Researcher: The target is a thioredoxin family protein from Sulfurovum, possibly a single domain of it: MKLFLISILFIGTLFATDAKEAAEKLDVESNFATALKKARSEKKMLVMVIVKKGCRWCDKMVYGTLVEPEVKEALKNYVTLIVDKDDAYPNVFKEDFFPSIFYIDQNSQKNVYENVGYIGKKCFLNDLRESLKTRDELFR

The starting design is a 64-residue minibinder: QQERREFFLRLIKEFMELFSGNPRAAAALKKFYRRIKEEEDPDDEEFEDDQEFFEDFIKELMQQ

Computed backbone of the complex, before any changes:
């Protein structure tokens, strides 16, 4: 009886979006300051995906779109960061709707593009390509 | 289809006006509108996901 109750609670937590768990599974960053330093060091744009717990569209983003082989390959040219809405990152990036995605120039810390909502593979790959092109034109 | 997409964009704009008294909601709707308008040739599944997300998004706004 006690083991069933524990198992039920544990199963429930496995289905909720957890930013640190997602970042670990995808082998991406989970801390803004660390990710920004890495992005600057590697001369790569920072892509920040902001999620909240209990968000099914966040789950679909981090465990659907971001796990696609084509997306993972494209993201090698970026530093990817997954944070919870309540984690420490600049207030200018705080949003009320999730998931939210910011495409950030690592040197100026300015976003060149931003989206709200779930984005599928095809559209996300296009956003990655266009944001890098825009960053290169604006912040060479 | 293109007609479905144009109807969806018009619907998002109507909700942008409805929520004009809530600046954060209006700003988020504007970002979503831009993304849908700028999407290149989404497949049927992607378009259906966009519509379902929008419905959930509006439902959340109505509860605030």
């Amino acid at each position: 009886m006690k083991l069933f109750l524990i198992s039920i609670l544990f199963i429930g937590t496995l289905f909720a979006t957890d930013a640190k768990e997602a970042a670990e599974k995808l082998d991406v960053e989970s801390n803004f300051a660390t990710a920004l330093k890495k992005a600057r060091s590697e001369k790569k744009m920072l892509v920040m995906v902001i999620v909240k717990k209990g968000c099914r569209w966040c789950d679909k983003m981090v465990y659907g779109t971001l796990v696609e082989p084509e997306v993972k390959e494209a993201l090698k040219n970026y530093v990817t960061l997954i944070v919870d809405k309540d984690d420490a990152y600049p207030n200018v990036f705080k949003e009320d709707f999730f998931p939210s995605i910011f495409y950030i120039d690592q040197n100026s810390q300015k976003n060149v593009y931003e989206n709200v909502g779930y984005i599928g593979k095809k559209c996300f790959l296009n956003d990655l390509r266009e944001s890098l092109k825009t960053r290169d034109e604006l912040f060479r | 289809q293109q007609e479905r997409r144009e109807f969806f964009l018009r619907l998002i704009k109507e909700f942008m006006e409805l929520f004009s008294g809530n600046p954060r909601a209006a700003a988020a709707l504007k970002k979503f509108y831009r993304r849908i308008k700028e999407e290149e040739d989404p497949d049927d599944e992607e378009f259906e996901d966009d519509q379902e997300f929008f419905e959930d998004f509006i439902k959340e706004l109505m509860q605030q």

Where does it sit?

Modeller: Binder helix 2 lies along the target's Y113–V116 strand and the E95–F97 loop. The following binder loop and the start of helix 3 meet target G120–C123, and helix 3 continues past target W57 and K60 to F97. All structures and binding outcomes here are computed, not measured.

Researcher: Is predicted binding better after R35L with F53N, or not?

Modeller: Not. It's far worse, with no reliable placement on the target. In the starting design, R35 in helix 2 hydrogen-bonds to the target's Y118 backbone, and F53 in helix 3 rests against target W57 and G117. Leucine cannot make that bond and asparagine gives up the aromatic surface, so either could be responsible.

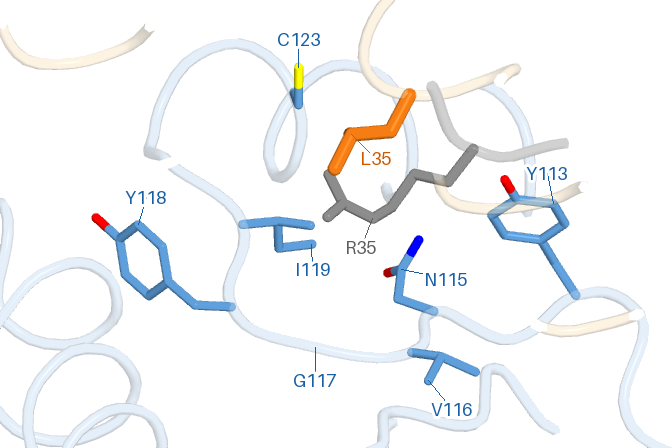
R35L beside target Y118 and I119, with the old side chain gray, the new one orange and target residues blue. Only one of the repeated predictions is pictured each time, with dashes for its possible hydrogen bonds; the description keeps to bonds found in a majority of the models.

Researcher: For binding, is the E39S variant an upgrade or a downgrade?

Modeller: A predicted upgrade, making it the best design so far. This loop glutamate leans on target C123, whereas serine only grazes C123 and N126. Binder D41 loses its salt bridge to target K122, but E40 gains contact with K122 and N126, and K31 with target V116. A smaller residue may let the loop settle differently.

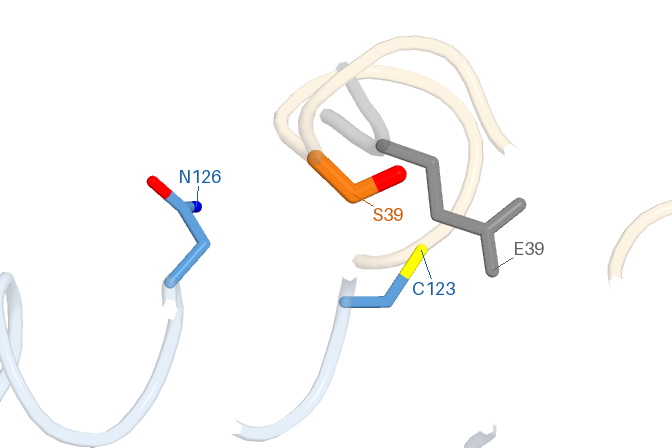
E39S near target C123 and N126.

Researcher: Do A28L, E38Y and L61I together leave binding intact?

Modeller: No, they impair predicted binding. In helix 2, L28 adds target V116 to its F97 contact, but Y38 loses the glutamate's light touch on target Y113 and N126, and binder R34 leaves Y113. In helix 3, branched I61 hardly reaches F97. The losses may outweigh the added bulk.

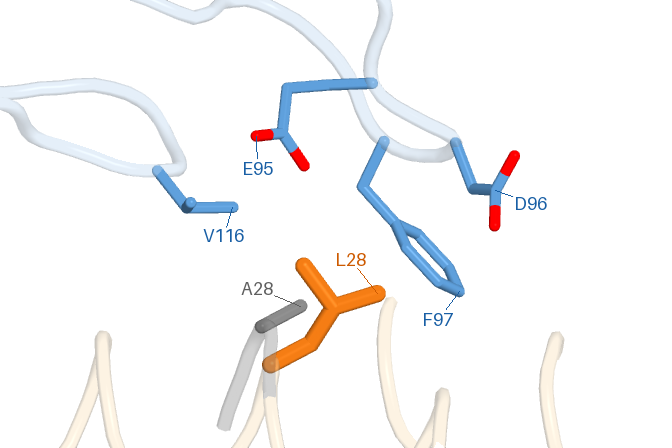
A28L near target F97 and V116.

Researcher: Is binding better after R24K, F53W and D56P?

Modeller: No, it's predicted to be far worse, and no dependable complex emerges. The substitutions alter helix 2's salt bridge to target D96, enlarge the ring against target W57, and remove D56's bonds to target R56 and W57. Proline could also disrupt helix 3, though its effect isn't isolated.

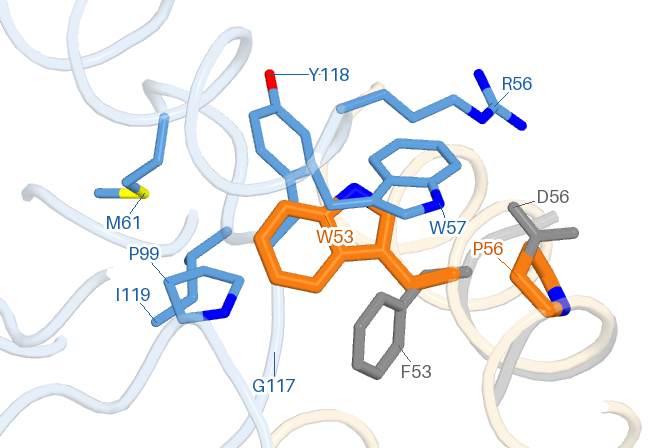
F53W and D56P near target R56 and W57, with the variant laid onto the earlier design's pose.

Researcher: Is R35T with E52G an upgrade or a downgrade?

Modeller: A large predicted downgrade, with the binder's position uncertain. R35's bond to the target's Y118 backbone is at stake, as are E52's salt bridge to target R56 and contact with W57. Flexible glycine may also loosen helix 3. This pair alone can't apportion the blame.

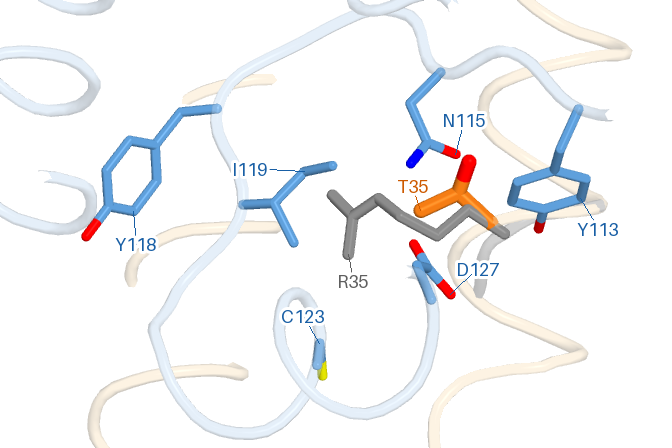
R35T near target N115 and Y118, superimposed on the earlier design's pose.

Researcher: Does A28L with D49Y leave binding intact?

Modeller: No, predicted binding suffers badly, and the binder finds no convincing position. A28 faces target F97, while D49 in helix 3 fits against target W57 and Y118 and pairs with K60. Tyrosine removes that charge and adds bulk, which makes it a suspect.

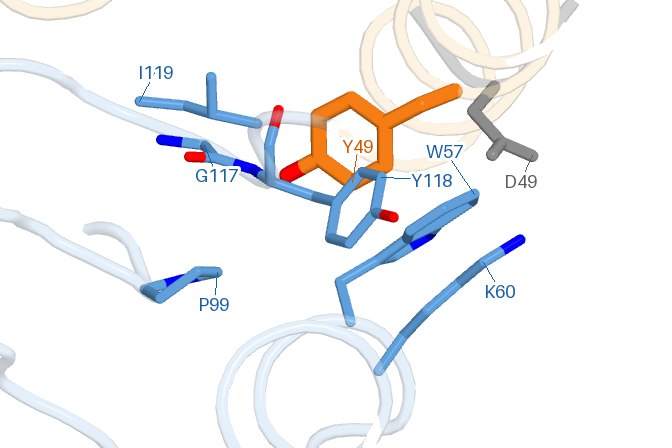
D49Y near target W57, K60 and Y118, superimposed on the earlier design's pose.

Researcher: Is predicted binding better after R24W and E40L?

Modeller: It's far worse. W24 hydrogen-bonds to target D96 and touches F97, but cannot keep the salt bridge. In the loop, L40 retains target N126 while losing K122 and a salt bridge to R129. Giving up charge pairing may cost more than the new contacts repay.

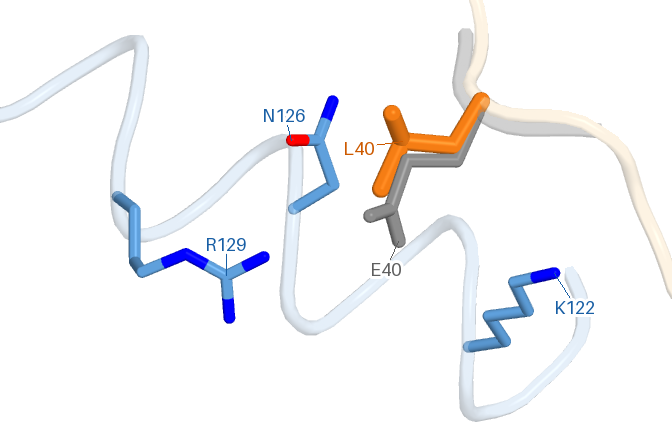
E40L near target K122, N126 and R129.

Researcher: And R24L, R34Q and F57A: upgrade or downgrade?

Modeller: A steep downgrade in the prediction. L24 touches target D96 without a salt bridge, and Q34 in helix 2 loses target Y113 and the E114 backbone. A57 in helix 3 still meets target F97, with much less surface to offer. Binder L29 and F53 also reach F97, apparently without compensating.

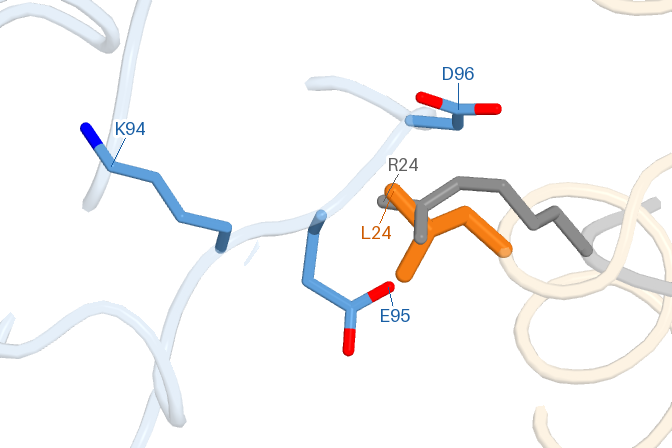
R24L near target E95 and D96.

Researcher: Do F32L and E46M leave binding intact?

Modeller: No, they greatly impair it in the model. L32 in helix 2 loses a faint contact with target V116. E46 in helix 3 hydrogen-bonds to the backbone of target K121–C123, whereas methionine only brushes Y118–G120. Backbone NH groups at a helix's start suit a carboxylate, so that loss probably matters.

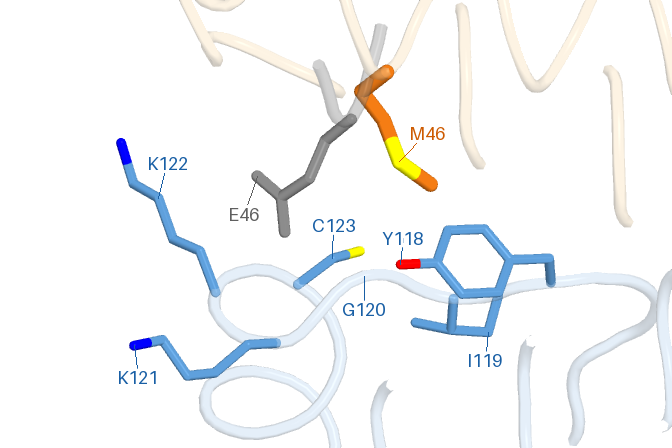
E46M beside target Y118 through C123.

Researcher: Is binding better after R35T, E40K and F57M?

Modeller: Better, yes, as predicted, and this becomes the best design so far. T35 trades the bond to target Y118 for one to the V116 backbone, and sits against N115. K40 keeps target N126 but loses K122 and R129, while M57 retains target F97. Binder K31, F32 and E38 gain contact with target E95, V116 and Y113, respectively. Helix 2 may fit the strand better, though no single substitution earns the credit. Evidently R35 and E40's salt bridge are dispensable here.

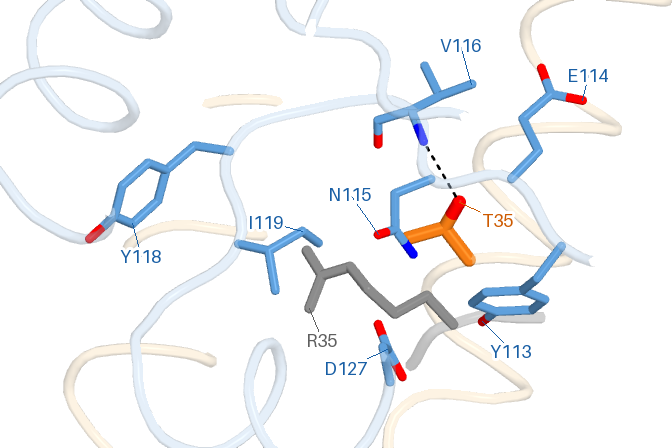
R35T beside target N115 and V116.

Researcher: Is the E38L, D41V and E46R variant an upgrade or a downgrade?

Modeller: A large modelled downgrade. L38 still meets target Y113, but V41 in the loop loses both its salt bridge and backbone bond to target K122. R46 touches target C123 without glutamate's backbone bonds. Removing acids and adding a positive charge probably suits this lysine-rich patch poorly.

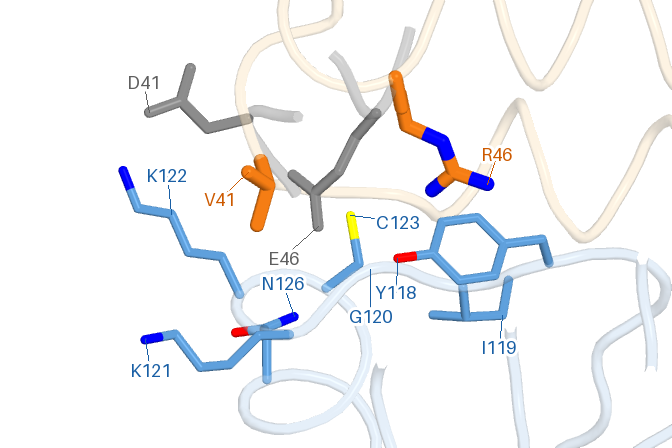
E46R and D41V near target K121, K122 and C123.

Researcher: Do E45H, F53Y and E60Y, all in helix 3, leave binding intact?

Modeller: No, predicted binding is worse, and the binder sits differently. H45 loses a marginal contact with target K60. Y53 keeps target W57 and bonds to the Y118 backbone, while Y60 bonds to target E95 and spreads over D96, F97 and V116. These contacts don't explain the decline.

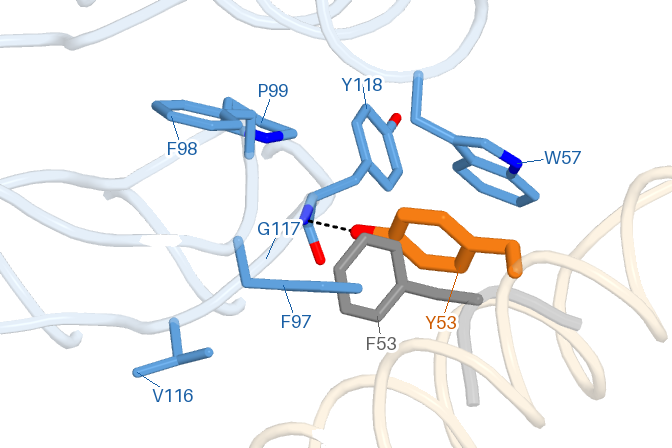
F53Y near target W57, F97 and Y118.

Researcher: Is predicted binding better after A27R alone?

Modeller: No, far worse. This helix 2 alanine has no consistent target partner. Arginine bonds to target N115 and touches V116, but the binder shifts: K31 leaves target E95, D41 loses its backbone bond to K122, and E46 leaves G120. The long side chain seems to gain its contacts by displacing established ones.

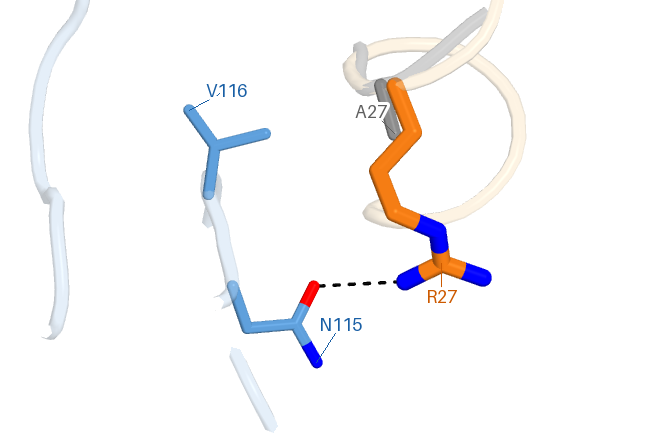
A27R near target N115 and V116, with the old binder laid onto the new pose.

Researcher: Is D49Y by itself an upgrade or a downgrade?

Modeller: A large predicted downgrade, leaving no trustworthy pose. Here the substitution is isolated. Aspartate's fit against target W57 and Y118, its salt bridge to K60, or both appear important, and a bulky neutral ring doesn't replace them.

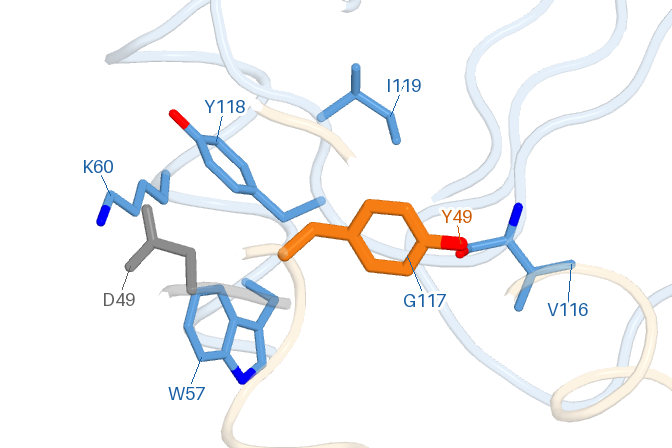
D49Y near target W57, K60 and Y118, overlaid on the earlier design's pose.

Researcher: Do E38N and D43T leave binding intact?

Modeller: Yes, and they improve the prediction, giving the best design so far. N38 keeps target Y113. In the loop, D43 has no lasting partner, whereas T43 rests against target K122. Binder R34 also gains a salt bridge to target E114. Either these contacts or the reduced negative charge could help.

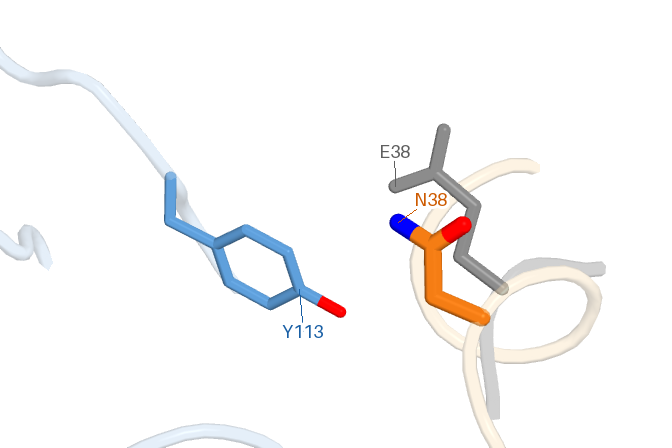
E38N beside target Y113.

Researcher: Is binding better after F32H, E46F and D49S?

Modeller: It's predicted to be far worse, with no credible docking. Histidine puts a more polar ring where F32 meets target V116. The other substitutions remove the carboxylates holding the target's K122–C123 backbone and K60, consistent with earlier losses at those binder positions.

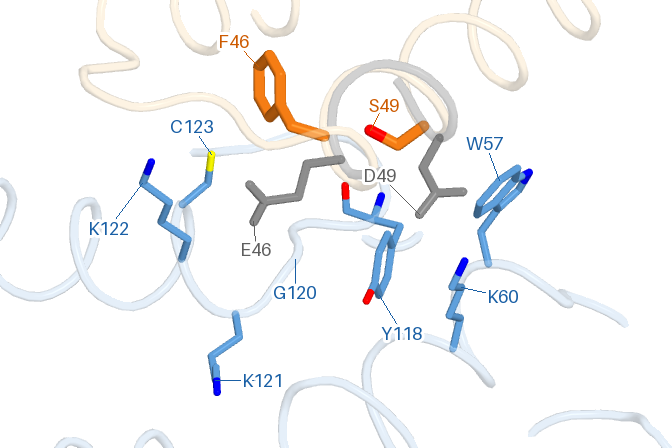
E46F and D49S near target W57, K60 and K122, overlaid on the earlier design's pose.

Researcher: Is R24I with P42A an upgrade or a downgrade?

Modeller: A predicted downgrade. I24 touches target D96 but cannot pair with its charge. A42 in the loop grazes target C123 as proline does, though it may be floppier. Binder K31 loses target E95, T35 loses N115, and D41 loses its backbone bond to K122.

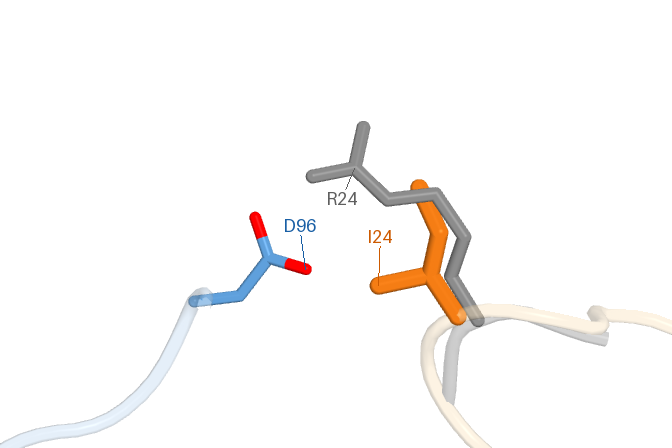
R24I beside target D96.

Researcher: Which design is best overall, and what does this target want?

Modeller: The one carrying R35T, E38N, E39S, E40K, D43T and F57M. Its predicted binding is far better than the start's, with a confidently modelled interface: QQERREFFLRLIKEFMELFSGNPRAAAALKKFYRTIKNSKDPTDEEFEDDQEFFEDMIKELMQQ

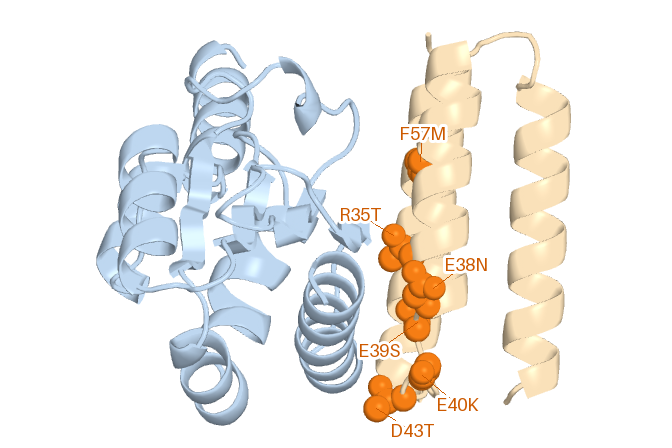
The final complex, with the target pale blue, the binder pale orange and side chains that differ from the start as orange spheres.

Modeller: The predictions favor acids at binder D49, facing target K60, and at E46 and D41, facing target K122 and its neighboring backbone. They favor bases at binder R24, K31 and R34, opposite target D96, E95 and E114. Nonpolar binder A28, M57 and L61 cover target F97, while F53 and F32 meet target W57 and V116. Compact polar residues suit binder positions 35, 38, 39 and 43.

They disfavor arginine at binder position 27, tyrosine at 49, and designs replacing E46 or R24, although those replacements only appear alongside other substitutions. Avoid adding contacts at the expense of the charge pairs and backbone hydrogen bonds that seem to hold the binder in place.